Nanobody variants against an AsnC/Lrp ligand binding domain protein

The target, an AsnC/Lrp ligand binding domain-containing transcription regulator from Alphaproteobacteria: MTNGLHRHGAFDHYAAQTTLQEISMKPIFVQLQCAPGKTYDVADAIYQTELVSELYSTSGDYDLLLKVYIEEGQDIGKFINDNIANIPGIVRSLTTLTFKAF

The starting binder, a 124-residue nanobody: EVQLVESGGGVVQPGGSLRLSCAASGFTFKNRPMNWYRQAAGIERELIAAMTSGGTTRYVDSVKGRFTISRDNSENTMYLQMNSLRAEDTGLYYCARQTGPNGGSSASREFLSWGQGTLVTVSS

Co-folded model of the target and the binder:
């Protein structure tokens, strides 16, 4: 019986892919509360880093919302501390991790 | 403004070597995956080498063992060392930073034109 032989080439070729896939990345969302009068200064500093994919001013308890793509397995706490939390004018931040995009 | 400028291409004989450079500005270089792509005539741009922000590297099978990607964070520069070059390596080489899940720089690549690239010609 040769049923398995008909599929060996397709599965072998598929399993031994010759194409390289990009690094796996997932979004996180960061909300920032800024000191009075500092929101635009903070937003400009974040914009100049070119590290965020989207940046919005928001209503409510926080002033800015950031969407940031992070490498799978990257230390998110260190990324935030090194690149975001050091910006003058930030009072507090809230980082929201994501699990699945629909 | 993000800028990536490729250089170091040229004409070389089969078996030769070249080192490409990618000078980066306008972003925090050390925090992003950096990738090399190539485009041969009549073919879509293909990812050939990728490097995580932490320095882990991946290569397409056709260049594995011959090409080495590296970065110098103090000079904001990425390199591609190409050894044992073959005629099929001929093409235009581009670097890109990866800011999203697809195509190296997902949304930003869609809204930004590619740079000029650097031409590698392997011929006898």

The starting binder covers the target's L20 to S24 loop, strand residues M25, Y69 and E71, and a second loop at E50 and L51. The site mixes hydrophobic side chains with glutamates. Numbering runs sequentially along each chain and follows no antibody scheme. All structures and binding outcomes here are predicted, not measured.

1. How does T52->Y + Q98->V + G104->H affect the predicted favourability of binding? It goes down relative to the reference, meaning the best design so far. In the reference, binder T52 rests against target I23, binder Q98 lies against target E22, I23 and M25 and hydrogen-bonds to the I23 backbone, and binder G104 has no lasting contact. Valine cannot make that side-chain bond, but the variant has no reliable docked model, and no single edit can be blamed.

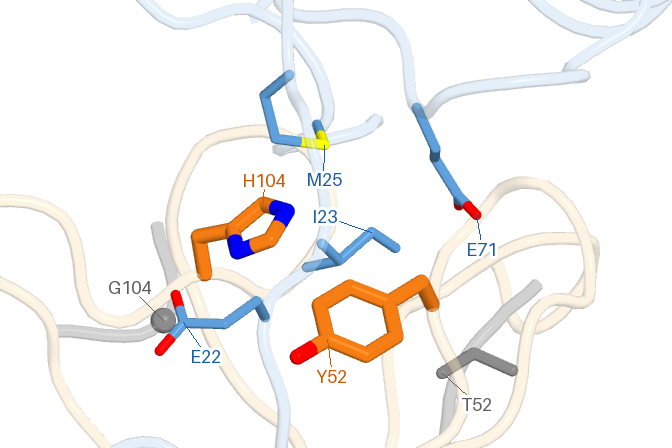
T52->Y and G104->H with target E22, I23, M25 and E71, showing old side chains in gray, new ones in orange and target residues in blue. Dashes in these pictures mark polar contacts in a single prediction; a bond that most other predictions lack is treated as absent in the text.

2. In which direction does G54->F push predicted binding? Downward. Binder G54, in CDR2, only grazes target E71, and the phenylalanine variant cannot be placed with confidence. In this reference the loop may need glycine's flexibility or lack room for a ring, though the contacts do not settle it.

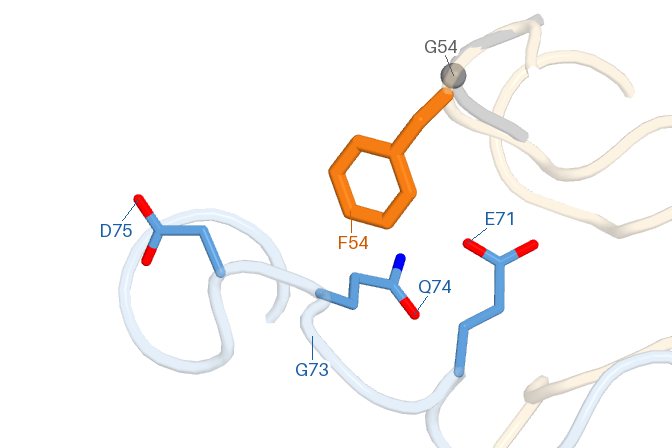
G54->F laid onto the reference pose, with target E71, G73, Q74 and D75.

3. Does the Y59->F variant lose or gain predicted affinity? Neither; it is about level, and the reference stands. Both rings merely brush target L20 from CDR2, so the tyrosine hydroxyl appears to contribute little.

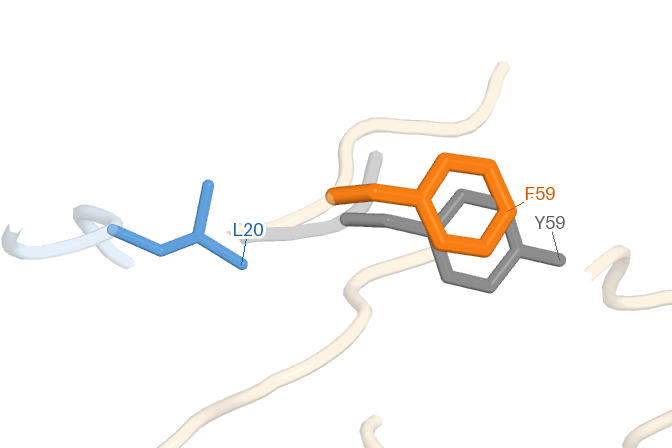
Y59->F with target L20.

4. How is the computed favourability of binding affected by P33->Y? It goes down. Binder P33, in CDR1, nestles against target I23, M25 and E71, whereas the tyrosine variant finds no dependable placement. A large aromatic ring probably fits poorly where the compact proline sits.

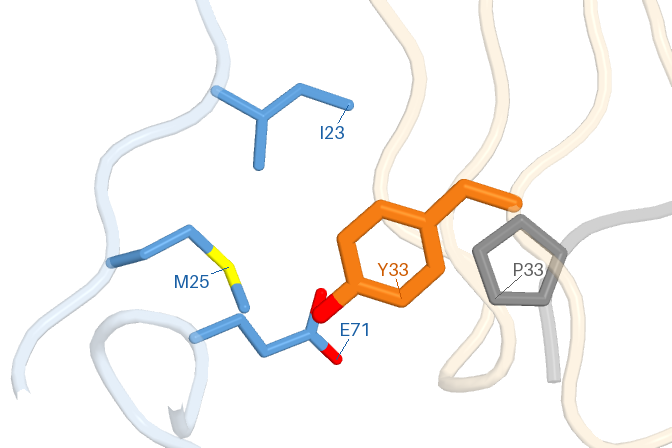
P33->Y with target I23, M25 and E71.

5. Which way does T52->K move modelled binding? Sharply downward. Binder T52, in CDR2, lies against target I23, and with lysine the model no longer settles on a complex. A long, charged side chain seems ill suited to this close hydrophobic contact, despite the glutamates nearby.

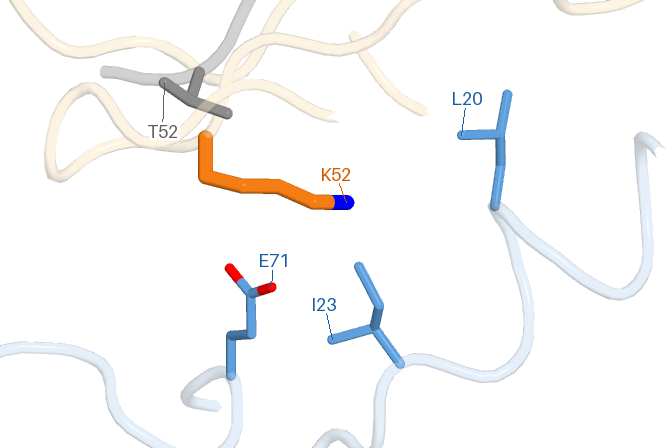
T52->K with target L20, I23 and E71.

6. Is the R32->K variant expected to lose or gain affinity? It is expected to lose it. Binder R32, in CDR1, leans on target L51 and hydrogen-bonds to the backbones of target L51 and Y69. Lysine keeps the charge yet leaves the docking uncertain, suggesting that arginine's branched array of hydrogen-bond donors is what serves this reference.

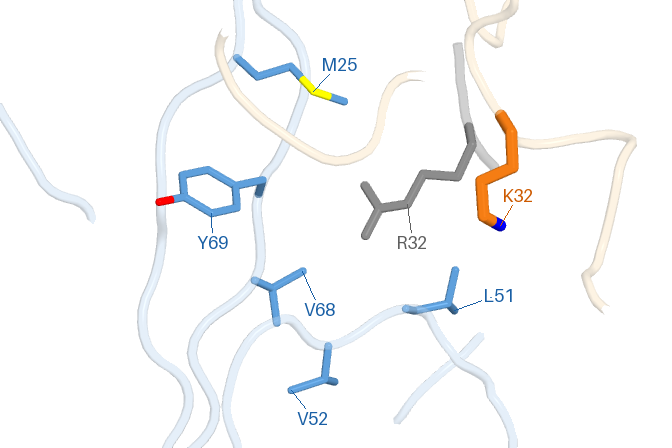
R32->K with target M25, L51, V52, V68 and Y69.

7. What does G54->R + R58->Y + G103->L do to the predicted favourability of binding? It lowers it. Binder G54 skims target E71, binder R58 lies along target L20 and I23 and bonds to the Q21 backbone, and the backbone of binder G103 bonds to target E22. No trustworthy complex emerges for the variant. Either hydrogen bond may be disrupted, but the edits' effects cannot be separated.

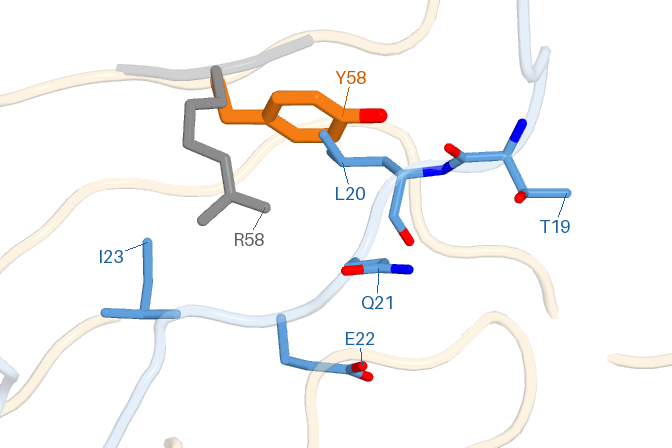
R58->Y laid onto the reference pose, with target T19 through I23.

8. In which direction does G100->L push computed binding? Upward, and this variant becomes the reference. Binder G100, in CDR3, hardly reaches target M25 and Y69, while leucine presses against target M25 and S53, plausibly filling space beside a hydrophobic patch. The binder also shifts. Its T28 backbone now bonds to target E50, its N31 bonds to the target T49 backbone, and its P101 meets target M25. In exchange, binder V2 leaves target E50 and binder N31 leaves target F79 and N83. Some of the benefit may come from this reseating.

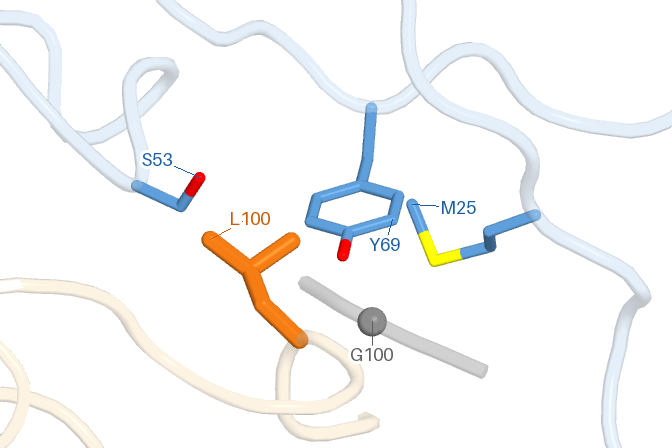
G100->L with target M25, S53 and Y69.

9. Does the P33->N variant lose or gain predicted affinity against the new reference? It loses a great deal. Binder P33 here touches target I23 and E71, and the asparagine variant has no convincing bound position. Since a small polar residue fares badly as well as a large aromatic one, proline's rigid, nonpolar ring probably matters beyond its size.

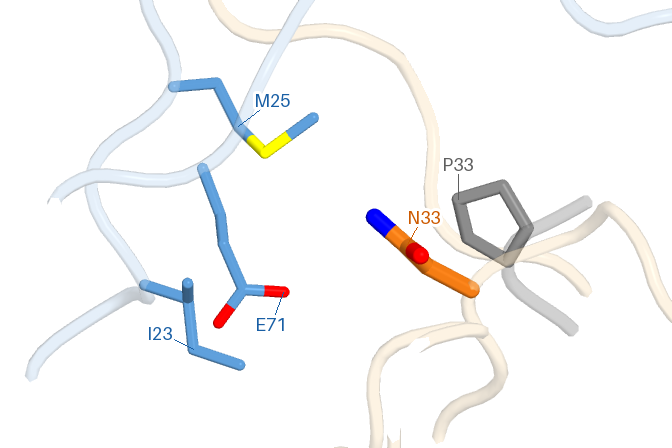
P33->N with target I23, M25 and E71.

10. How does G26->S + R58->W + R109->E affect the modelled favourability of binding? It falls steeply. Binder G26 has no stable contact, but binder R58 touches target L20 and bonds to the Q21 and E22 backbones. Binder R109, in CDR3, hydrogen-bonds to target Y47 and forms a salt bridge with target E50. The variant cannot be docked reliably. Glutamate could repel target E50, and tryptophan is unlikely to reproduce arginine's bonds, but neither effect is isolated.

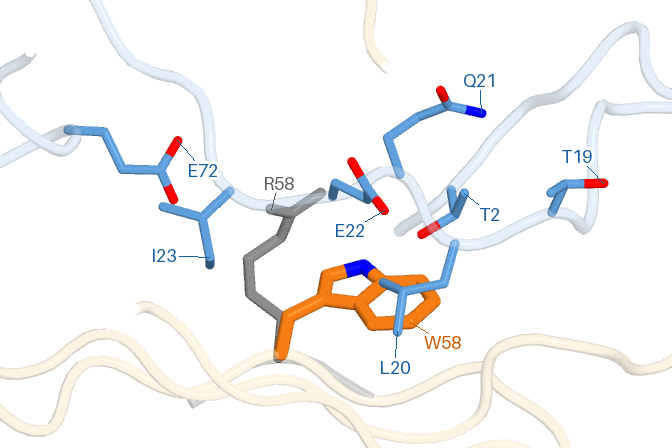
R58->W laid onto the reference pose, with target T2, T19 through I23 and E72.

11. Which way does T28->I push predicted binding? Upward, so the edit joins L100 in the reference. This CDR1 position keeps its backbone hydrogen bond to target E50, and isoleucine adds packing against target T49 and E50. The larger nonpolar side chain likely covers the carbon-rich parts of those polar residues.

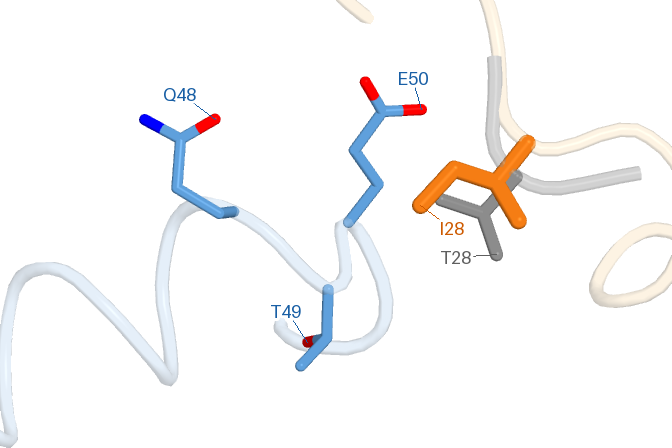
T28->I with target Q48, T49 and E50.

12. Does the P101->W variant lose or gain computed affinity? It loses affinity. Binder P101, in CDR3, sits against target Y69, and tryptophan keeps that contact while also reaching target S53. The contacts therefore do not explain the loss; proline may help hold the loop in shape.

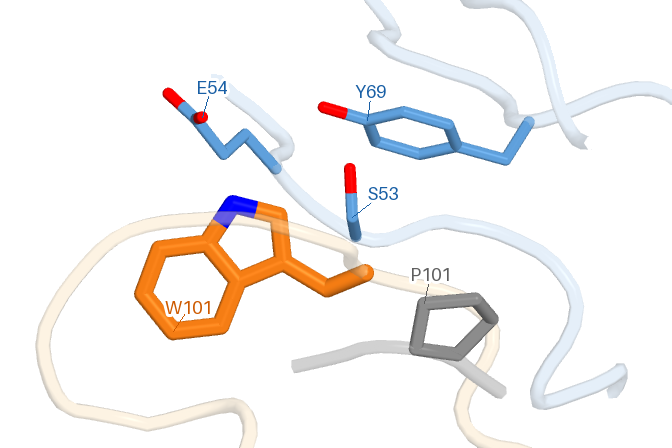
P101->W with target S53, E54 and Y69.

13. How is the predicted favourability of binding affected by G54->F + L100->I + S106->G? It goes up, and all three edits enter the reference. Where glycine only grazed target E71, binder F54 lies across target E71, G73 and Q74. Binder I100 retains leucine's contact with target Y69 but gives up target M25 and S53. Binder position 106 trades faint contact with target Y47 and S53 for equally faint contact with E54 and Y56. Elsewhere, binder P101 gains a backbone hydrogen bond to target Y69, and binder P33 loses target I23. The new aromatic packing may help, but G54->F alone is unfavourable in variant 2, so any benefit seems to depend on the other edits now present.

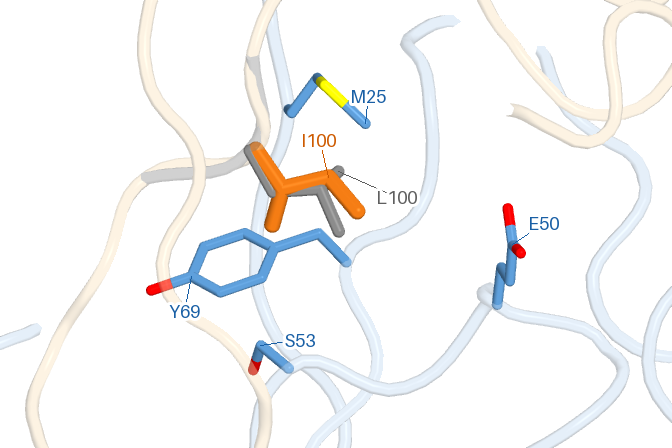
L100->I with target M25, E50, S53 and Y69.

14. In which direction does F27->R + P33->W + S53->K push modelled binding? Far downward. Binder F27 scarcely meets target E50, binder P33 fits against target M25 and E71, and binder S53 hydrogen-bonds to target E71 through both backbone and side chain. The variant yields no credible complex. Crowding around target E71 is plausible and agrees with the P33->Y result, though each edit's share is unknown.

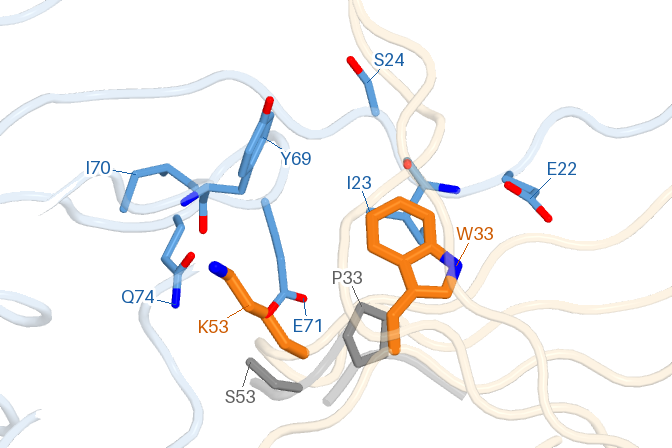
S53->K and P33->W laid onto the reference pose, with target E22 through S24, Y69 through E71 and Q74.

15. Is the T52->L variant predicted to lose or gain affinity? It loses heavily. Binder T52 still abuts target I23, and with leucine the binder's placement becomes uncertain. Hydrophobicity alone is evidently not enough. Taken with the lysine result, this suggests a tight space that suits a short, beta-branched side chain.

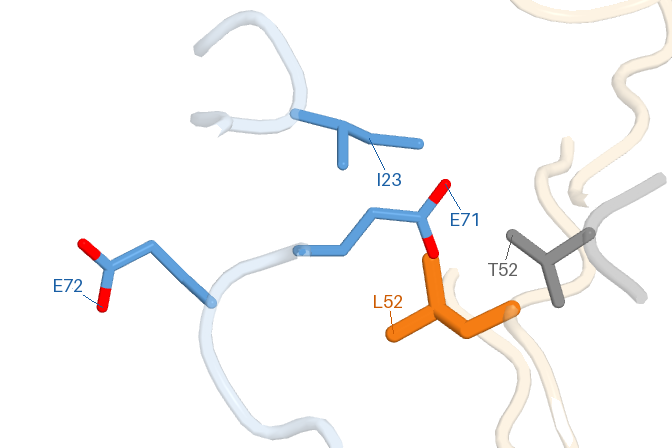
T52->L with target I23, E71 and E72.

16. What does S53->D do to the computed favourability of binding? It lowers it greatly. Binder S53 holds target E71 through backbone and side-chain hydrogen bonds, and the aspartate variant has no well-defined bound arrangement. Replacing a hydroxyl donor with a carboxylate probably both removes a bond and repels the glutamate.

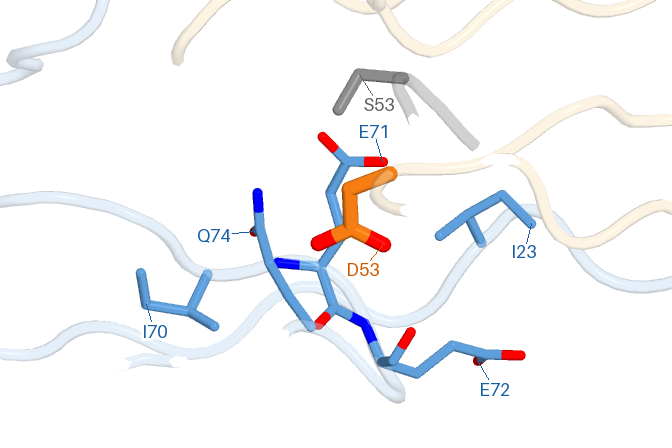
S53->D laid onto the reference pose, with target I23, I70, E71, E72 and Q74.

The best design overall is variant 13, which differs from the start by T28->I + G54->F + G100->I + S106->G. It is predicted to bind far better than the start, and its interface is modelled with confidence.

Its sequence: EVQLVESGGGVVQPGGSLRLSCAASGFIFKNRPMNWYRQAAGIERELIAAMTSFGTTRYVDSVKGRFTISRDNSENTMYLQMNSLRAEDTGLYYCARQTIPNGGSGASREFLSWGQGTLVTVSS

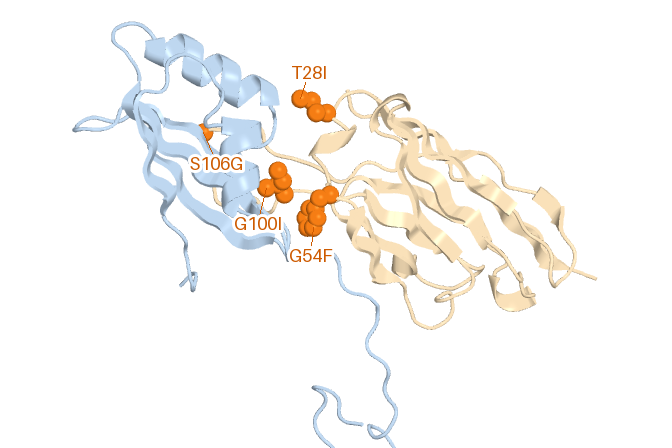
The whole final complex, with the target in pale blue, the binder in pale orange and side chains that differ from the start as orange spheres.

Along the target's L20 to I23 stretch, the predictions favour keeping the binder's hydrogen-bond donors Y37, R58 and Q98, with L47, A50 and a short T52 supplying close packing. Around target E71, they favour a rigid proline at binder position 33 and a small hydroxyl donor at 53. In the final design, binder N31 also bonds to the target T49 backbone, and the backbone of binder S105 bonds to target Y56.

Around that core, the predictions favour added nonpolar surface: isoleucine at binder position 28 against target T49 and E50, and a branched aliphatic residue at 100 followed by proline at 101, near target M25 and Y69. Phenylalanine at binder position 54 suits the site only in the company of other edits. They disfavour longer side chains at binder position 52, a negative charge at 53, replacing P33 and tryptophan at 101. They also counsel caution with any binder arginine that bonds to the target's backbone, since even lysine is a poor stand-in at position 32.